User: The target is the endoribonuclease YbeY from Acetobacteraceae: MEPPSTRADIDIIIEDPRWRFSIPNTKRAIYRAFQAVTRQKGADFENTPMPTVLLSTDRVVKRLNSRFRNKNKPTNVLTFEPLSPLHGGDIILGYETVHKEAVSAQRSMRAHLSHLVVHGVLHLSGYDHHHPGEAREMEGIETRTMRQLGFGDPWKQGIKRS

The starting design is an 89-residue minibinder: MSEVERAVELVREKAERGRLLYLPPDGRLPPVSLEGDRLVFRSADSDEVLSSYAISQIVTAFVDDDGRIIFIVAASNGKPLILALPEID

Predicted complex (target, then binder):
Amino acid sequence: MEPPSTRADIDIIIEDPRWRFSIPNTKRAIYRAFQAVTRQKGADFENTPMPTVLLSTDRVVKRLNSRFRNKNKPTNVLTFEPLSPLHGGDIILGYETVHKEAVSAQRSMRAHLSHLVVHGVLHLSGYDHHHPGEAREMEGIETRTMRQLGFGDPWKQGIKRS
Amino acid sequence: MSEVERAVELVREKAERGRLLYLPPDGRLPPVSLEGDRLVFRSADSDEVLSSYAISQIVTAFVDDDGRIIFIVAASNGKPLILALPEID
């Protein structure tokens, strides 16, 4: 077994095996999503720190949200700002919520996970969807990124950001 | 009790067997140990404490899909920090 590193393998953490059951090649899907959105932002993928992506459960997300919340809204993508310029922050997802949303939107788990990763990366890059101009720009990047990944328009299929 | 207690006990067991103190040949992850009620990261070169976290700072912990012990701690600045302790064989 290889020792761990601070590279991509350490940056994707899968707590619950249902993720891999639902999404074959889960880690590759996340890398492709990060690579695509980084390029759509006009950034160099090789020099952009990847966030830690934690694929977890709603129980863990709820606990983290409760302990570290300064926000008054529920979110389907929990993010934390980086503590170091060498790290891209954290993106944390709960399986049960992601699965429910994918079913409701009639989307594959892979497409929905990819969209949430793209969304989280944009949020960590400073996009603020509370301002209408930034929300439209953010949606534009998300739409182009999802098309580049081979998925449909997330906003036309009933998928909503919360 | 909890997943945190189970994860802490696993760190203790692995540290007693020397597994968590193994430095990978081409990596520089600091060795980790459980010292009293603290998770302690030390420099492999100098044995200097680089960081430490009280068990009370651990918000949650689990073993991930690759066998790594994951801790999520409340850092002193009030922000979360995710620590991934490798499986050492």

Where do they meet?

Expert: The structures are predicted, and each outcome comes from comparing modelled interfaces, not from measurement. The binder lays its strands across target Ile10, Ile13, Leu54, Leu64, Phe68, Phe80 and Leu83. Around this hydrophobic surface, binder Glu3, Asp65 and Asp66 form salt bridges with basic target residues.

User: Does the binder gain or lose affinity with P24A+P31V+A44L?

Expert: It gains predicted affinity and becomes the reference, the best design so far, on which the next step builds. Binder positions 24 and 44 lie in loops and 31 in a strand. None keeps in touch with the target before or after, so contacts don't explain the gain.

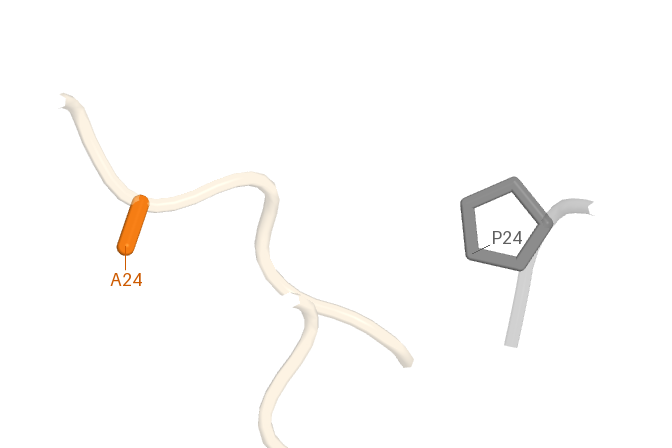
P24A, with the old binder laid onto the new pose, has its old side chain gray and new one orange, while target residues, blue in close-ups, are too distant to draw. Only one of the repeated predictions is pictured each time, with dashes for its possible hydrogen bonds; the text goes by what most predictions agree on, which may be fewer bonds.

User: Rate D26F+D66W+I82F: helps, hurts, or neutral?

Expert: It hurts predicted binding, so the reference stays. In the binder's loops, Trp66 gives up the aspartate's salt bridges to target Arg20 and Lys27, and Phe26 finds no lasting partner. Strand residue Phe82 keeps target Asp90 and adds target Ile13, Leu54 and Ile92, but the binder shifts and loses contacts elsewhere, including its Leu81 against target Leu83. These losses may outweigh the added packing.

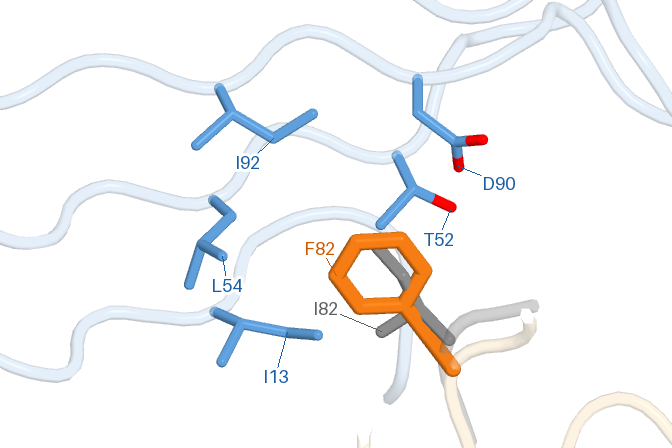
I82F is shown with target Ile13, Thr52, Leu54, Asp90 and Ile92.

User: Relative to the reference, is I72P+L81V tighter or looser?

Expert: Far looser in the prediction, and it is dropped. Binder strand residues Ile72 and Leu81 rest on target Leu64 and Leu83 respectively, whereas the variant cannot be placed reliably. Proline lacks the backbone hydrogen used in strand pairing, so it may disrupt the sheet, though the shorter valine could also contribute.

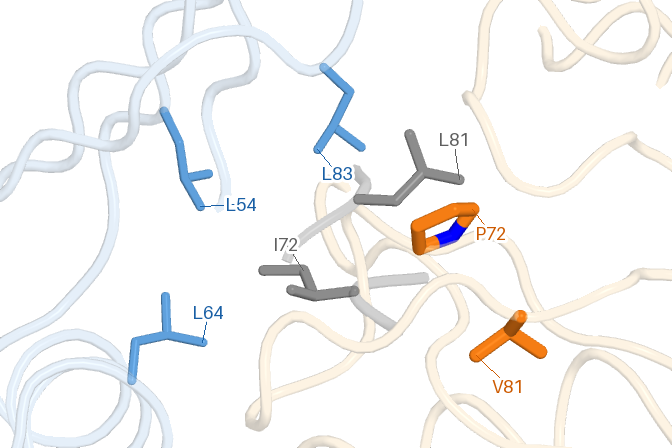
I72P+L81V is laid onto the earlier pose beside target Leu54, Leu64 and Leu83.

User: Tell me whether A74K+P86V gains or loses affinity.

Expert: It gains computed affinity, and both changes carry forward. Binder Lys74, on a strand, lies against target Phe68 as alanine does, despite the like charge of nearby target Arg67. Its longer carbon chain may suit the ring. However, the pose shifts, binder Arg68 loses a salt bridge to target Asp11, and P86V could act indirectly without a regular contact, so the cause is uncertain.

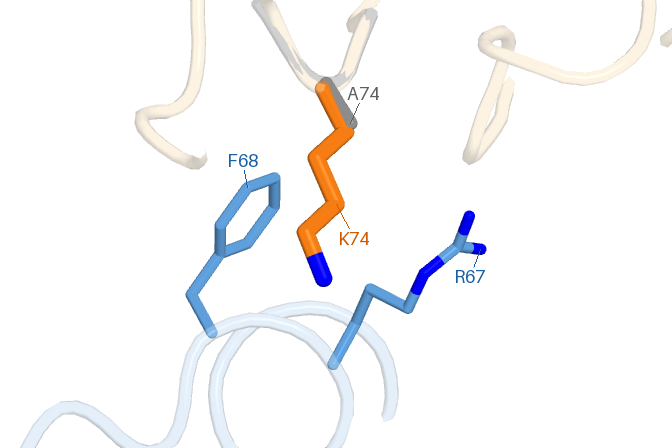
A74K is shown with target Arg67 and Phe68.

User: Does L50R+L85I help, hurt, or make no difference?

Expert: It is predicted to be about neutral, and the reference stands. Neither binder strand position engages the target consistently with either side chain.

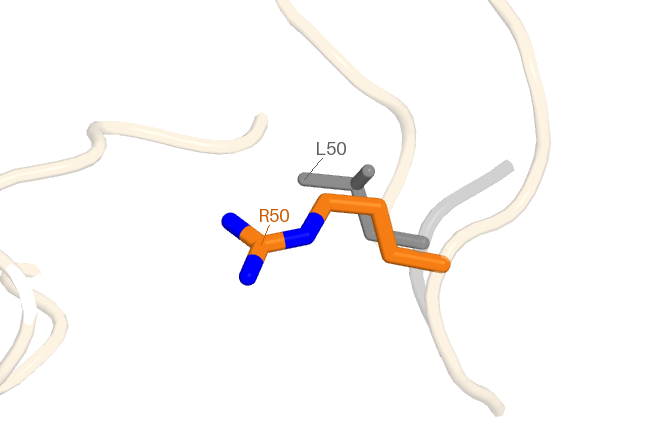
L50R is shown with no target residue near enough to draw.

User: Is L23V+F62H+P80Q a tighter or a looser binder?

Expert: Much looser, as modelled, so it is not kept. In the reference, binder loop residue Leu23 meets target Ile10. On the binder's strands, Phe62 covers target Ile13, Glu15 and Leu54, and Pro80 nestles against target Phe68 and Phe80. The variant has no dependable placement, plausibly because polar histidine and glutamine suit these largely greasy patches poorly.

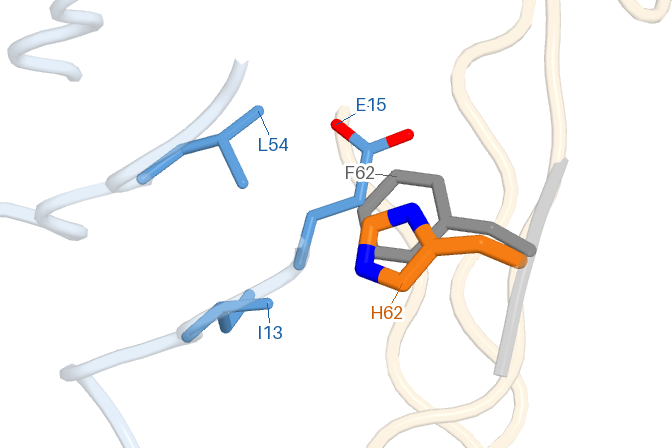
F62H is laid onto the earlier pose beside target Ile13, Glu15 and Leu54.

User: Is affinity gained or lost with F62Y+D66Y+K74E?

Expert: Predicted affinity falls sharply, and the reference holds. Binder Tyr62 keeps phenylalanine's partners, and Glu74 stays on target Phe68 while adding a salt bridge to target Arg67. Binder Tyr66 trades salt bridges with target Arg20 and Lys27 for packing against target Glu2, Asp9 and Lys27 and a hydrogen bond to that aspartate. Binder Asp65 also loses its packing against target Ile14. The altered loop or the extra hydroxyl at 62 may cost more than the new charge pair returns.

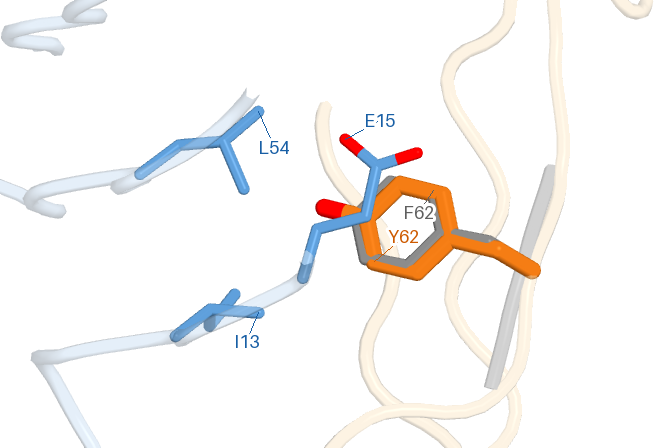
F62Y is shown with target Ile13, Glu15 and Leu54.

User: How does I72K+P80R+L81F rate?

Expert: It hurts modelled binding badly and is set aside. In the reference these strand positions cover target Leu64, Phe68, Phe80 and Leu83, but no trustworthy complex emerges for the variant. Burying long, charged side chains against those hydrophobic residues is a likely problem.

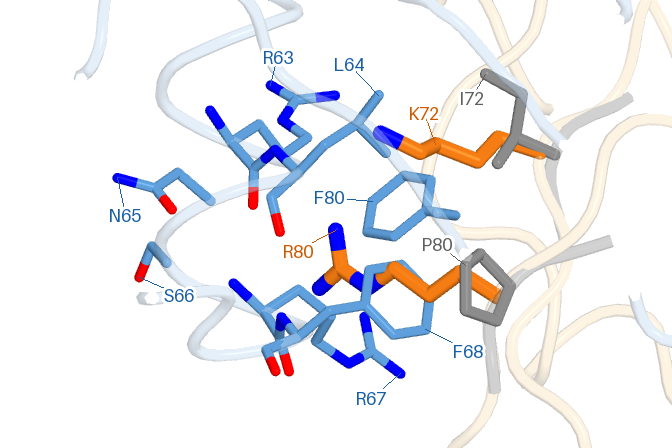
P80R and I72K are laid onto the earlier pose beside target Arg63 through Phe68 and Phe80.

User: Does L23F+F62V+I82N bind more tightly or more loosely?

Expert: Far more loosely, by prediction, leaving the reference unchanged. There, binder Leu23 touches target Ile10, binder Phe62 spans target Ile13, Glu15 and Leu54, and binder Ile82 meets target Thr52 and Asp90. The variant's position is too uncertain to read contacts from. Valine may be too small to replace the ring, and asparagine too polar to replace isoleucine.

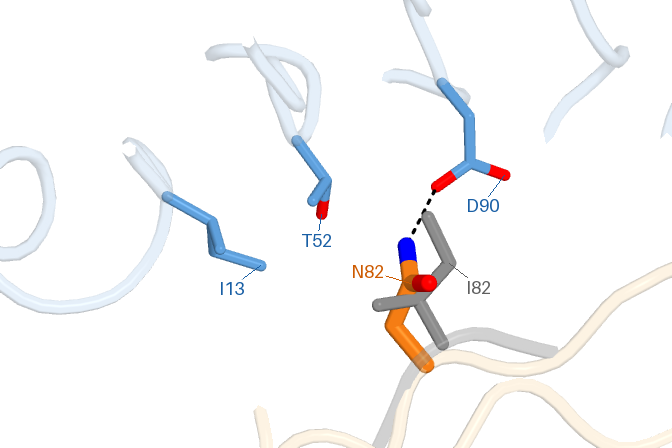
I82N is shown with target Ile13, Thr52 and Asp90.

User: Does D64L+V73P+P80A gain or lose affinity?

Expert: It is expected to lose a great deal and is discarded. In the reference, binder Asp64 lies against target Ile13, binder Val73 grazes target Phe68, and binder Pro80 contacts target Phe68 and Phe80. The variant finds no convincing fit. A new proline may distort its strand, while alanine offers the target's rings less surface.

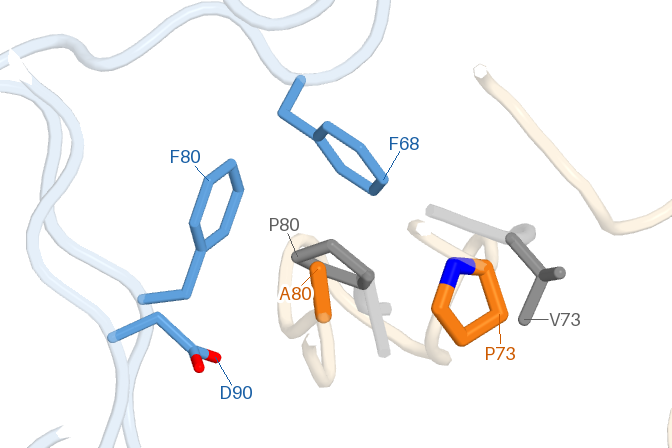
P80A and V73P are shown with target Phe68, Phe80 and Asp90.

User: Rate P25F+D64S+D65L: helpful, harmful, or neutral?

Expert: Roughly neutral in the prediction, so it is not adopted. Binder Phe25 leans on target His87, which proline only brushes, while binder Ser64 has less contact with target Ile13 than aspartate does. Binder loop residue Leu65 loses the salt bridge to target Arg20 but still packs there, adds target Pro17 and keeps the backbone hydrogen bond to target Ile14. Binder Arg68 regains its salt bridge to target Asp11 and escapes the like charge of target Lys27. Gains and losses seem to cancel.

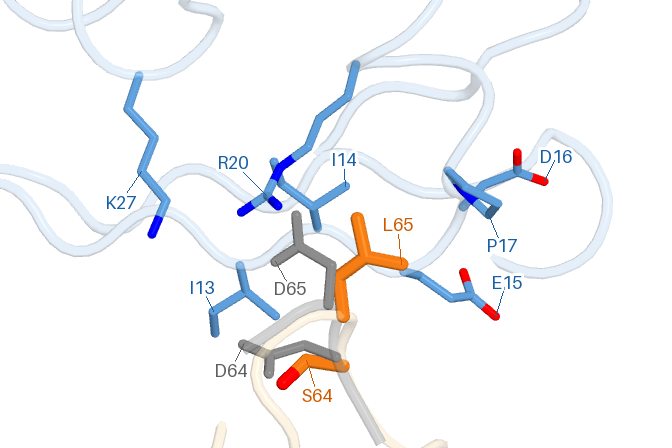
D65L and D64S are shown with target Ile13 through Pro17, Arg20 and Lys27.

User: Is R68E+K74M+K79R tighter or looser than the reference?

Expert: It is computed to be far looser, and the reference remains. Binder Arg68, on a strand, rests against target Ile10 and hydrogen-bonds to the backbone of target Ile10 and Ile12. Glutamate cannot donate such bonds and holds no stable contact. That loss is the likeliest cause, since binder Met74 retains target Phe68, and binder Arg79 keeps target Leu83 while adding contacts with target Phe80, Glu81 and Asp90.

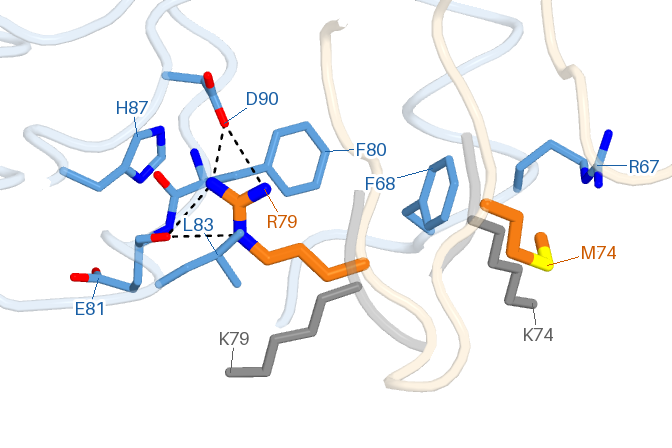
K79R and K74M are shown with target Arg67, Phe68, Phe80, Glu81, Leu83, His87 and Asp90.

User: Tell me whether G18S+T60V+I70V gains or loses affinity.

Expert: It gains predicted affinity and becomes the reference. On its strand, binder Thr60 only skims target Val60 and Arg63, whereas the new valine settles against target Val60 and Leu64. Swapping a hydroxyl for a methyl plausibly suits this hydrophobic helix face, although that change is not tested alone. Binder Val70 keeps isoleucine's contact with target Ile13, and loop position 18 has no persistent partner either way.

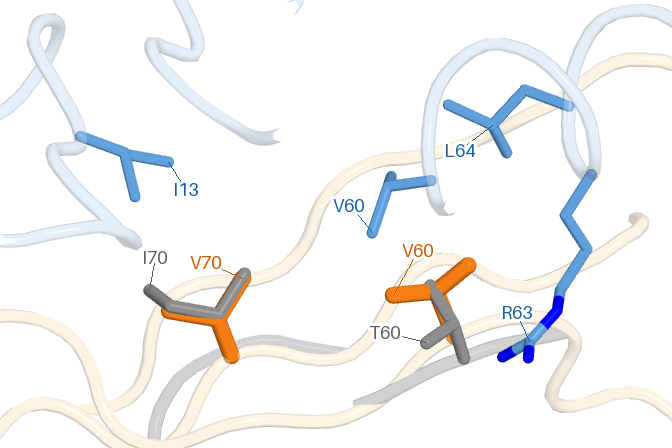
T60V and I70V are shown with target Ile13, Val60, Arg63 and Leu64.

User: Does E3D+V70R+P80S help, hurt, or neither?

Expert: It greatly hurts predicted binding and is not retained. Binder helix residue 3 switches its salt bridge from target Arg59 to Arg63, and binder Arg70 brings a charge against target Ile13. Binder Ser80 leaves target Phe68 and Phe80 for target Leu83 and a hydrogen bond to the backbone of target Glu81. The binder shifts, gaining some contacts but pulling its Leu23 off target Ile10 and its Val59 off target Phe68. A poorer hydrophobic fit may explain the drop.

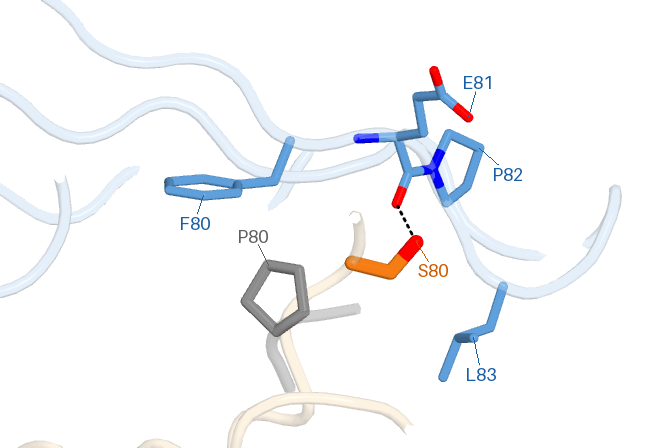
P80S is shown with target Phe80 through Leu83, the old binder laid onto the new pose.

User: Is V60P+F62L+P80E tighter or looser?

Expert: Far looser, as predicted, so the reference stays. The changes replace the valine on target Val60 and Leu64, the ring over target Ile13 and Leu54, and the proline against target Phe68 and Phe80. No reliable arrangement results. A disturbed strand, a smaller side chain and a charge facing aromatic rings could each contribute.

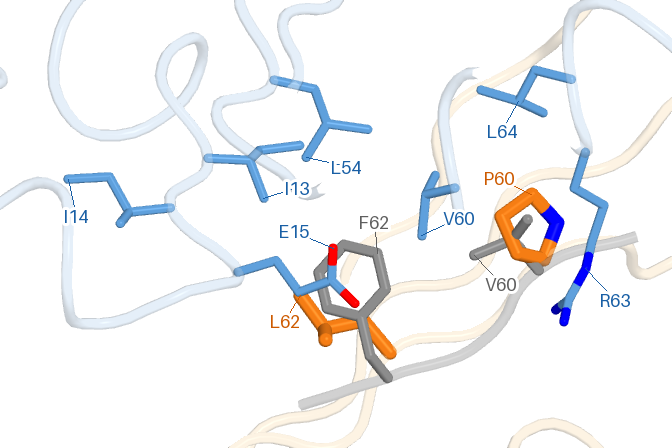
F62L and V60P are laid onto the earlier pose beside target residues including Ile13, Leu54, Val60 and Leu64.

User: Which design is best overall?

Expert: The one carrying G18S+P24A+P31V+A44L+T60V+I70V+A74K+P86V. It is predicted to bind far better than the start, and its modelled interface is confident.

Its sequence is: MSEVERAVELVREKAERSRLLYLAPDGRLPVVSLEGDRLVFRSLDSDEVLSSYAISQIVVAFVDDDGRIVFIVKASNGKPLILALVEID

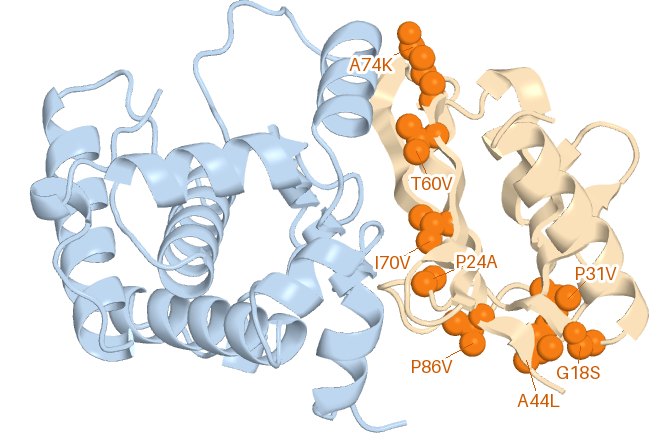
The whole final complex shows the target in pale blue and the binder in pale orange, with side chains that differ from the start as orange spheres.

User: What does this target want from a binder?

Expert: The predictions favor an intact sheet with a hydrophobic face. That means binder Phe62 over target Ile13 and Leu54, binder Pro80 against target Phe68 and Phe80, and aliphatic side chains at binder 60, 70, 72 and 82. Every variant replacing Phe62, Ile72 or Pro80 fares far worse, though always alongside other changes.

Around that face, they favor binder Arg68 bonding to the target backbone and binder Asp66 pairing with target Arg20 and Lys27. Binder 74 accommodates lysine against target Phe68, and binder 65 appears to accept aspartate or leucine, both preserving its backbone hydrogen bond.

They disfavor designs with new prolines in the interface strands, polar or charged replacements on the hydrophobic face, or aromatics in place of binder Asp66. Added contacts alone do not ensure better predicted binding when established ones are lost.